# Nanobody mutations at the surface of a Rieske protein

The target, a Rieske (2Fe-2S) protein from the Terrabacteria group, posed a problem of mixed chemistry. Its site combined a strand bearing both hydrophobic and acidic side chains with loops rich in histidine and cysteine. A binder had to cover the nonpolar patches while finding partners for the polar groups it buried.

Target sequence: MAEFITVAATSDVEEGAAKAFEVKGAEVAVARSGSALYAFSDICTHRHCNLSMGGEIDGTTIRCECHGSMFSMETGEVIEGPATEAIKTYGVREQDGQIQVEA

Starting nanobody (VHH): QVQLVESGGGLVQAGGSLRLSCAASGSIDDLDIRGWYRQAPGKQRELVAAIPGTGRRGYADSVKGRFTLSRDNAKNTVYLQMNSLKPEDTAVYYCNVNDDERYWGQGTQVTVSS

Here is the predicted structure of the unmutated complex.
């Protein structure tokens, strides 16, 4: 059953940054870009580097630091290899000063 | 069953330092310790530092420049050197191994007082 789970305060994820949390056994990155939040699997599908660890956020994309794979934070789709598999995305919202992930 | 043993936590004044250790023990020697999480009361575990499969060290922005992760593969032990500690670093710190089967230790409490 999906539910919204509080992972952080609104201020904990700064513009252009990502943090990762364990949510129901999954590693979920939460990133802020512009006025929006995005939640997605923190694990790059190429060689399992953590996207939140040095990943470069630009608009709605994040680039893995290790080998440069690029993913849409909106859809999880691969924009640029070497990765070939999409990352999972999650619902995310800000409510009552808290960031919540749907998992 | 594998047992992860975190140690090195304690009570420290702001600005101080601690060194955490994580060792795997048990019958499985092929486990690869991957990094450190921390959990403050009422919150989810937050990733703090990681050694991905390439061996490159990653750090959360909130600890970059203050925390240093190292690994001694011969001892199957990972260390987290924590400098310039702040009250917001107060948490139980956990190491983990093997992304597929998420093994967690009991954790080690770090308390940073102002």
């Amino acid at each position: 059953m999906a539910e919204f789970i509080t992972v952080a305060a609104t201020s904990d994820v700064e513009e252009g940054a990502a943090k990762a949390f364990e949510v129901k056994g999954a590693e979920v990155a939460v990133a802020r870009s512009g006025s929006a939040l995005y939640a997605f699997s923190d694990i790059c599908t190429h060689r399992h580097c953590n996207l939140s660890m040095g990943g470069e956020i630009d608009g709605t994309t994040i680039r893995c630091e290790c080998h440069g794979s690029m993913f849409s934070m909106e859809t999880g789709e691969v924009i640029e290899g070497p990765a070939t598999e999409a990352i999972k995305t999650y619902g995310v919202r800000e409510q009552d000063g808290q960031i919540q992930v749907e998992a | 069953q594998v047992q992860l043993v975190e140690s090195g936590g304690g009570l420290v004044q702001a600005g101080g330092s601690l060194r955490l250790s994580c060792a795997a023990s048990g019958s499985i020697d092929d486990l690869d310790i991957r990094g450190w999480y921390r959990q403050a009361p009422g919150k989810q575990r937050e990733l703090v530092a990681a050694i991905p499969g390439t061996g490159r060290r990653g750090y959360a922005d909130s600890v970059k420049g203050r925390f240093t992760l190292s690994r001694d593969n011969a001892k199957n032990t990972v260390y987290l050197q924590m400098n310039s500690l702040k009250p917001e670093d107060t948490a139980v710190y956990y190491c983990n191994v093997n992304d597929d089967e998420r093994y967690w230790g009991q954790g080690t409490q770090v308390t940073v007082s102002s």

Every structure and outcome here was computed, and none was measured in a laboratory. Residues are numbered sequentially along each chain, without an antibody numbering scheme.

In the starting model, binder framework residues R45 and L47 formed backbone hydrogen bonds with target E22 and A20, while binder P52 in CDR2 rested against target C49. Each variant was built on the baseline, the best design up to that point, and compared with it.

## 1. Y59→E

Y59→E appeared neutral for predicted binding, and the baseline stayed. This CDR2 position only grazed target M53 as either tyrosine or glutamate, so exchanging a ring for a charge probably had little to disturb.

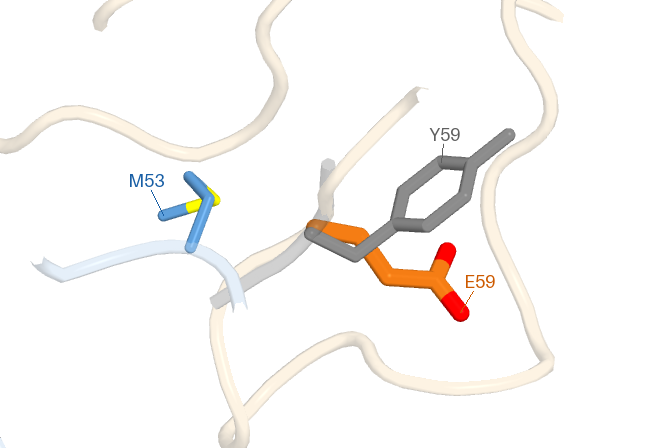
Y59→E near target M53, with the old side chain gray, the new one orange and target residues blue, as in all close-ups. Each close-up shows one of several predicted models, with close polar atoms joined by dashes; only those that persist from model to model count as bonds in the text.

## 2. A50→S, R56→K and R102→K

With A50→S, R56→K and R102→K, the binder was predicted to hold about as tightly as the baseline, and none was kept. In CDR2, serine turned a faint contact with target N50 into a hydrogen bond. The lysines, like the arginines before them, remained peripheral: K56 brushed target E65, and K102 in CDR3 brushed target G25.

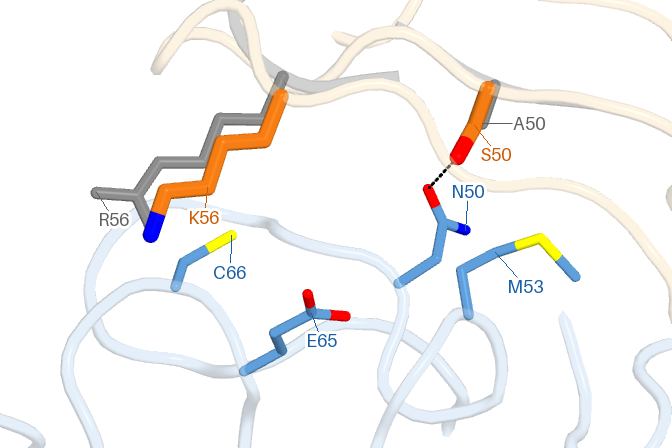
R56→K and A50→S with target N50, M53, E65 and C66.

## 3. A50→F

A50→F was a large loss for predicted binding and was dropped. Alanine had sat lightly against target N50 and M53, whereas the phenylalanine variant had no reliable pose. A space that tolerated serine was probably too small for a ring.

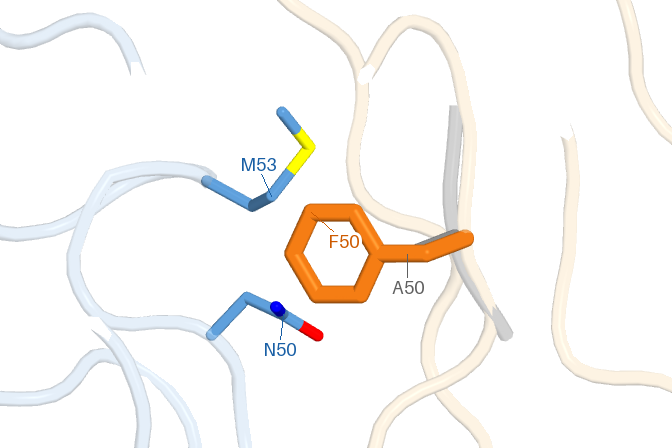
A50→F laid onto the earlier design's pose, beside target N50 and M53.

## 4. N98→F

After N98→F, the binder showed a gain in predicted affinity and became the baseline. The CDR3 asparagine had made no lasting contact, but phenylalanine packed against target I43 and H48, plausibly covering nonpolar surface that had gone unused. Binder R34 also engaged target H48, and binder Y37 met target F21, although framework salt bridges to target E22 and K19 were lost.

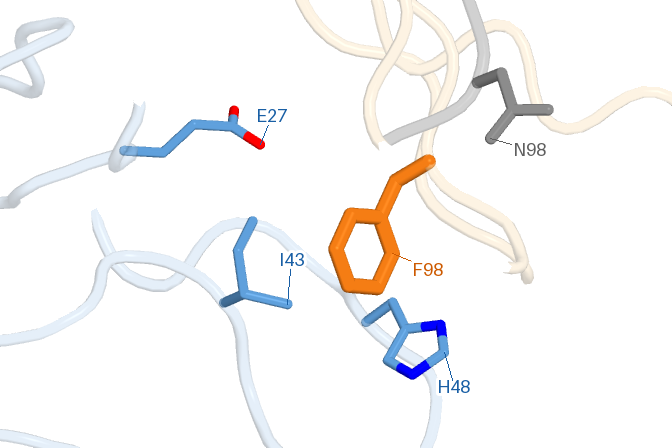
N98→F with target E27, I43 and H48.

## 5. R34→S, T54→W and F98→L

Together, R34→S, T54→W and F98→L lowered predicted affinity and were discarded. In CDR1, serine gave up the arginine's hydrogen bonds to target N50 and the H48 backbone. Leucine still touched target H48 but no longer I43. In CDR2, tryptophan spread across target R47, C49, C66 and H67, where threonine had packed only on C66. No single mutation could be blamed.

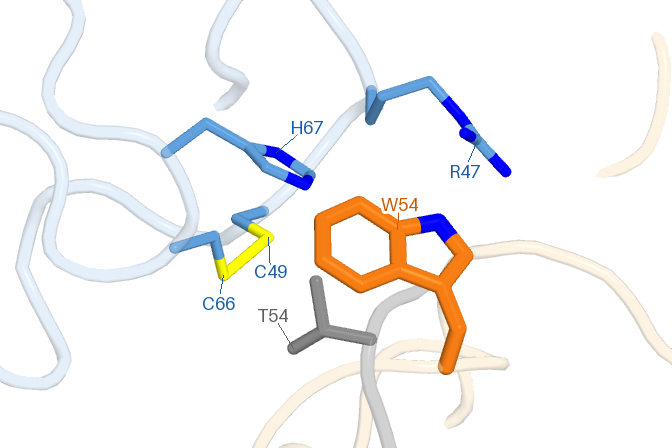
T54→W with target R47, C49, C66 and H67.

## 6. A50→Y

The computed effect of A50→Y was strongly unfavorable, so alanine stayed. It had packed against target N50, while tyrosine left the complex without a dependable pose. Adding a hydroxyl did not rescue the ring, which again suggested a limit on size.

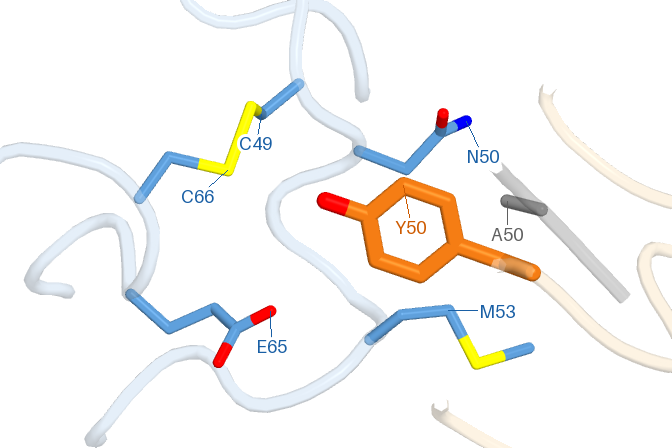
A50→Y with target C49, N50, M53, E65 and C66.

## 7. N96→H, F98→Y and R102→Y

The CDR3 set N96→H, F98→Y and R102→Y seemed to leave predicted binding unchanged and was not adopted. H96 hydrogen-bonded to target E27, which asparagine had only skimmed. Y102 traded a salt bridge with E27 for packing on target G25, and binder R34 paired with E27 instead. Y98 lost the phenylalanine's hold on target I43 and H48. Gains and losses may have cancelled.

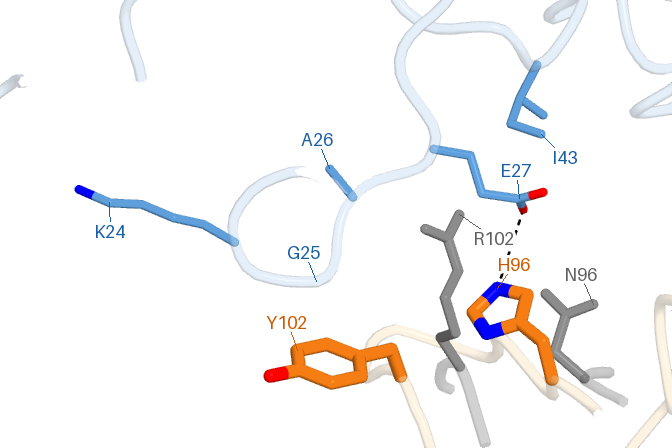
R102→Y and N96→H with target K24, G25, A26, E27 and I43.

## 8. R56→H

Following R56→H, the binder was expected to bind more tightly, and this variant became the baseline. Arginine had formed a salt bridge with target E65, whereas histidine packed against target C66. A compact ring may have suited this loop better than a long, flexible cation, since exposed salt bridges often contribute little.

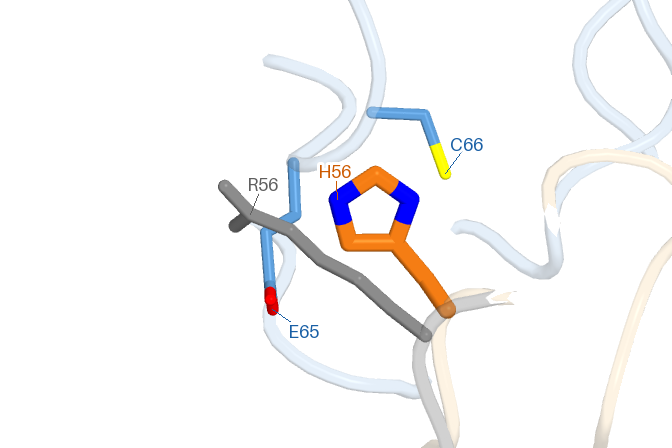
R56→H with target E65 and C66.

## 9. I33→N

I33→N was a large gain for predicted binding and was carried forward. The CDR1 isoleucine had no stable partner. Asparagine hydrogen-bonded to target N50 and the H48 backbone, taking over from binder R34, and its short amide probably met those groups with less loss of flexibility. Binder N96 also gained a hydrogen bond to target E27, and binder T54 settled against target R47.

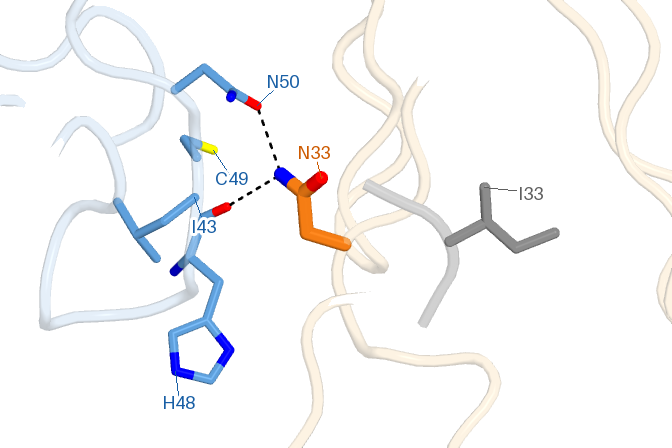
I33→N, with the old binder laid onto the new pose, near target I43, H48, C49 and N50.

## 10. T54→F

After T54→F, predicted affinity fell below the baseline, and the mutation was set aside. Phenylalanine kept the threonine's contact with target R47 and added H67, but binder F98 lost target I43 and binder R102 lost target A26. Bulk in CDR2 may have shifted the binder at the expense of CDR3.

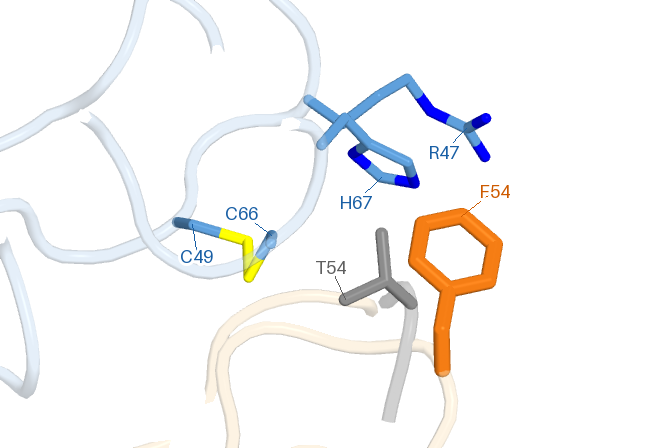
T54→F with target R47, C49, C66 and H67.

## 11. N33→Y

Relative to the baseline, N33→Y sharply lowered predicted affinity, so asparagine remained. Tyrosine still hydrogen-bonded to target N50 but lost the H48 backbone, and framework contacts with target K19, F21 and E22 also disappeared. The ring was probably too long to fill the amide's role without displacing the binder.

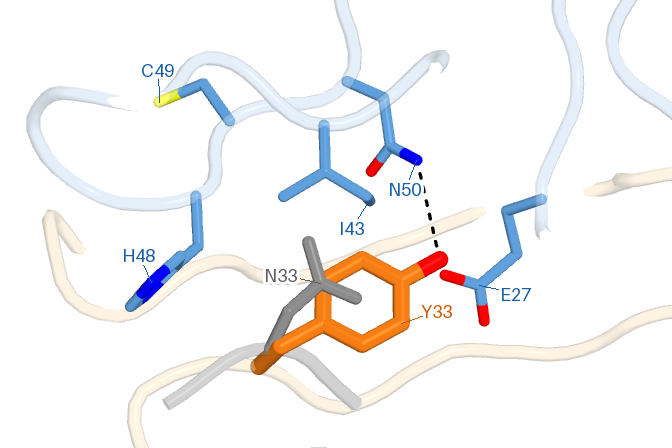
N33→Y with target E27, I43, H48, C49 and N50.

## 12. G53→S, T54→S and R102→E

The combination of G53→S, T54→S and R102→E was computed to favor binding and became the baseline. CDR2 position 53 made no lasting contact before or after. S54 kept the packing on target R47 and added hydrogen bonds involving the R47 backbone and H67, while binder L31 in CDR1 engaged target R47 and H48. E102 replaced a salt bridge to target E27 with a nearby like charge, normally a penalty. The loop contacts may have outweighed it, but no variant separated these mutations.

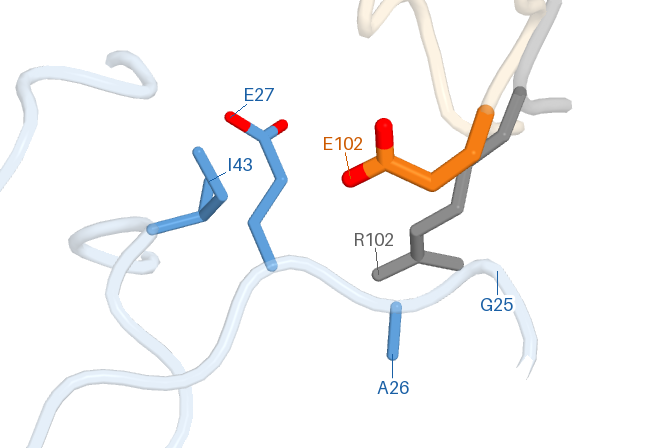
R102→E with target G25, A26, E27 and I43.

## 13. G55→F

G55→F appeared to hurt predicted binding and was not retained. The CDR2 glycine had lain lightly against target C49 and C66, and phenylalanine found no steady partner. Binder L31 lost its packing on target R47 and H48, and binder S54 its bond to the R47 backbone. The turn may have needed glycine's flexibility.

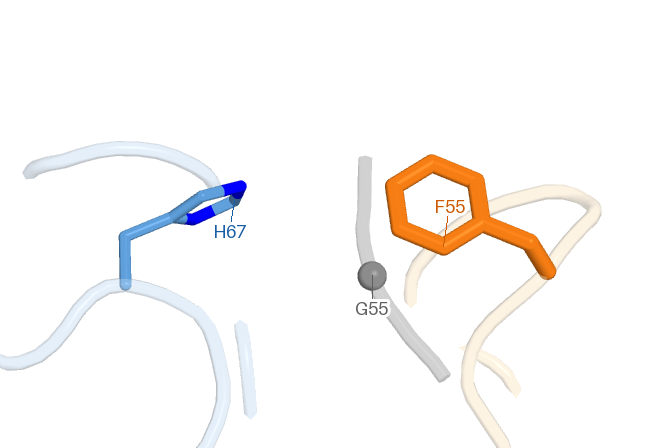
G55→F, with the old binder laid onto the new pose, near target H67.

## 14. H56→R

With H56→R, the binder was predicted to bind less tightly, and histidine stayed. Arginine replaced the histidine's hydrogen bond to target E65 with a salt bridge, but binder L31 came away from target R47 and H48. As in variant 8, histidine fared better than the charge pair, perhaps because it allowed a closer fit overall.

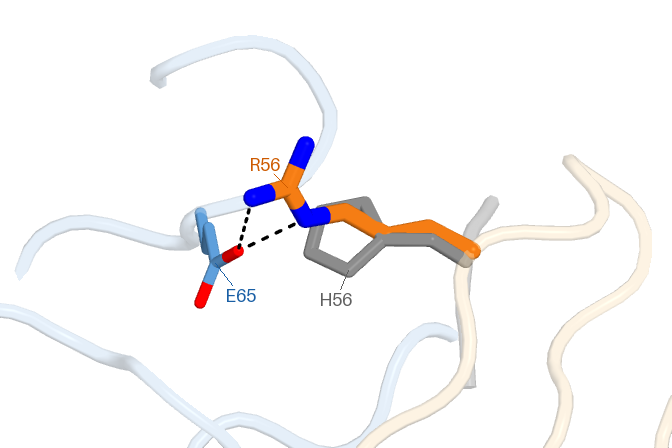
H56→R with target E65.

## 15. P52→F

P52→F was a severe loss for predicted binding and was rejected. Proline had packed on target C49, and phenylalanine reached N50, M53 and C66 as well. Binder L31, however, lost its hold on target R47 and H48. The ring may have acted as a wedge, or CDR2 may have depended on proline's rigidity.

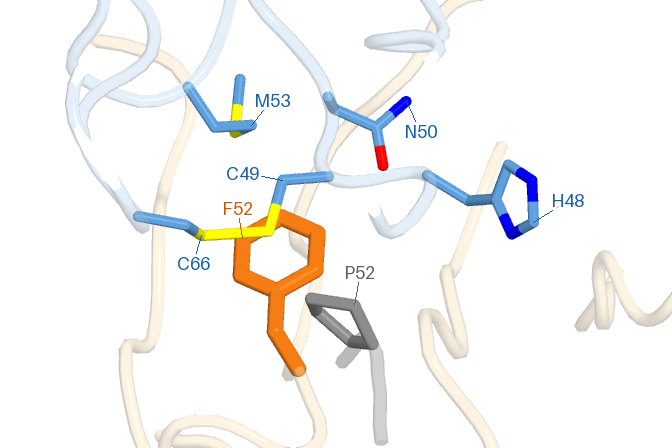
P52→F with target H48, C49, N50, M53 and C66.

## 16. L31→I, H56→R and F98→P

After L31→I, H56→R and F98→P, the binder showed a loss in predicted affinity, and the baseline stood. Isoleucine did not maintain the leucine's contacts with target R47 and H48. Proline packed on target N50 instead of I43 and H48, and arginine again formed a salt bridge with target E65. H56→R had been unfavorable alone, so the cost of the other mutations was uncertain.

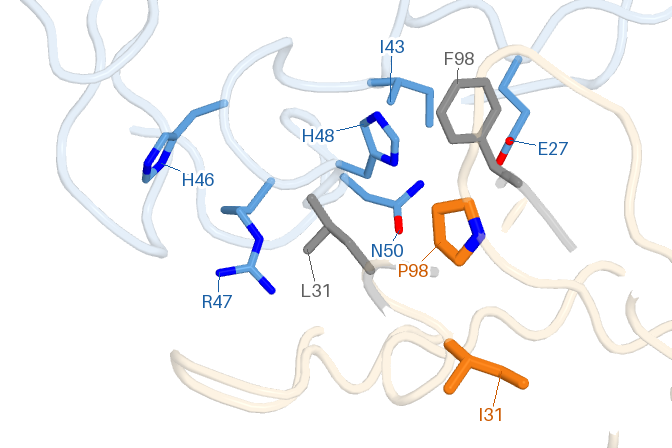
F98→P and L31→I with target E27, I43, H46, R47, H48 and N50.

## 17. G58→L

G58→L greatly lowered predicted affinity and was abandoned. The CDR2 glycine had just reached target M53, and with leucine no convincing pose emerged. There may have been no room for a side chain, even a hydrophobic one facing methionine.

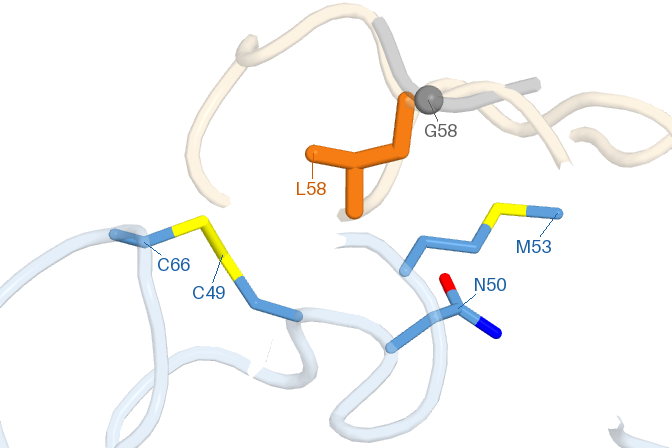
G58→L with target C49, N50, M53 and C66.

## 18. F98→I

The modelled effect of F98→I on binding was markedly unfavorable, and phenylalanine was kept. Isoleucine packed on the same target residues, I43 and H48, so its own contacts did not explain the drop. Elsewhere, binder L31 lost target H48 and binder Y37 lost target F21, hinting that a branched side chain seated the binder differently from a flat ring.

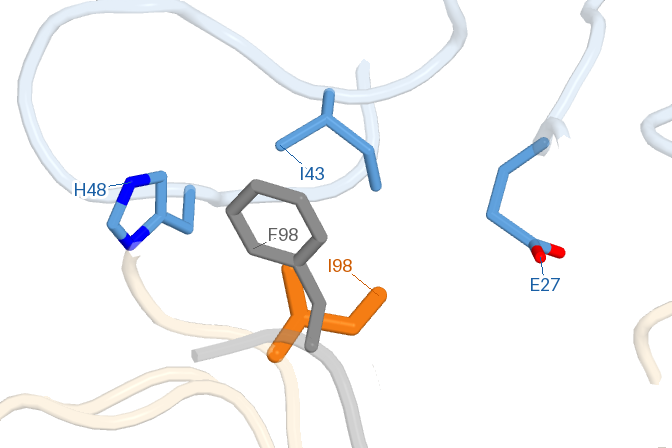
F98→I with target E27, I43 and H48.

## 19. F98→V

F98→V appeared to hurt predicted binding badly and was not kept. Valine also touched target I43 and H48, but binder L31 lost its packing on H48, and binder Y37 lost target F21 and E22. New packing between binder N33 and target H48 did not compensate. Hydrophobicity alone seemed insufficient at this position.

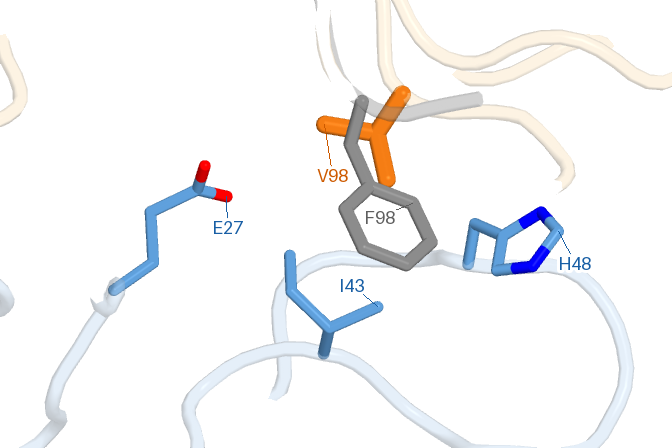
F98→V with target E27, I43 and H48.

## The best design and what the target favored

The best design was variant 12, which carried I33→N, G53→S, T54→S, R56→H, N98→F and R102→E. It had a confidently modelled interface and was predicted to bind far better than the start.

Final nanobody: QVQLVESGGGLVQAGGSLRLSCAASGSIDDLDNRGWYRQAPGKQRELVAAIPSSGHRGYADSVKGRFTLSRDNAKNTVYLQMNSLKPEDTAVYYCNVFDDEEYWGQGTQVTVSS

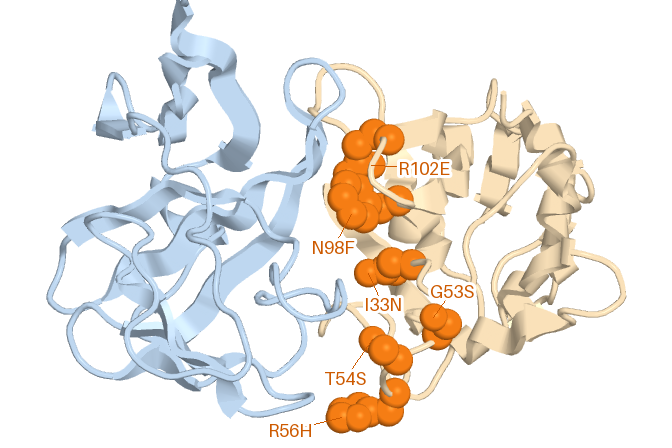
The final complex, with the target pale blue, the binder pale orange and side chains that differ from the start as orange spheres.

The predictions favored a binder that held the target's strand and loops together. Along the strand, binder R45 and L47 supplied backbone pairing, while Y37, Q44 and W104 packed around target F21, E22 and E27; none of these binder residues was varied. At the loops, the clearest preferences were an amide at binder position 33 for target N50 and the H48 backbone, phenylalanine at 98 for target I43 and H48, and histidine over arginine at 56 beside target E65. Binder L31 and a small hydroxyl side chain at 54 also engaged the loop around target R47, though their separate contributions were not established.

The predictions favored keeping CDR2 compact, with alanine or serine at 50, proline at 52 and glycine at 55 and 58. They argued against bulky side chains at those positions or at 54, tyrosine at 33, and isoleucine or valine at 98. An added contact or salt bridge was best avoided when it cost the binder its fit around target H48.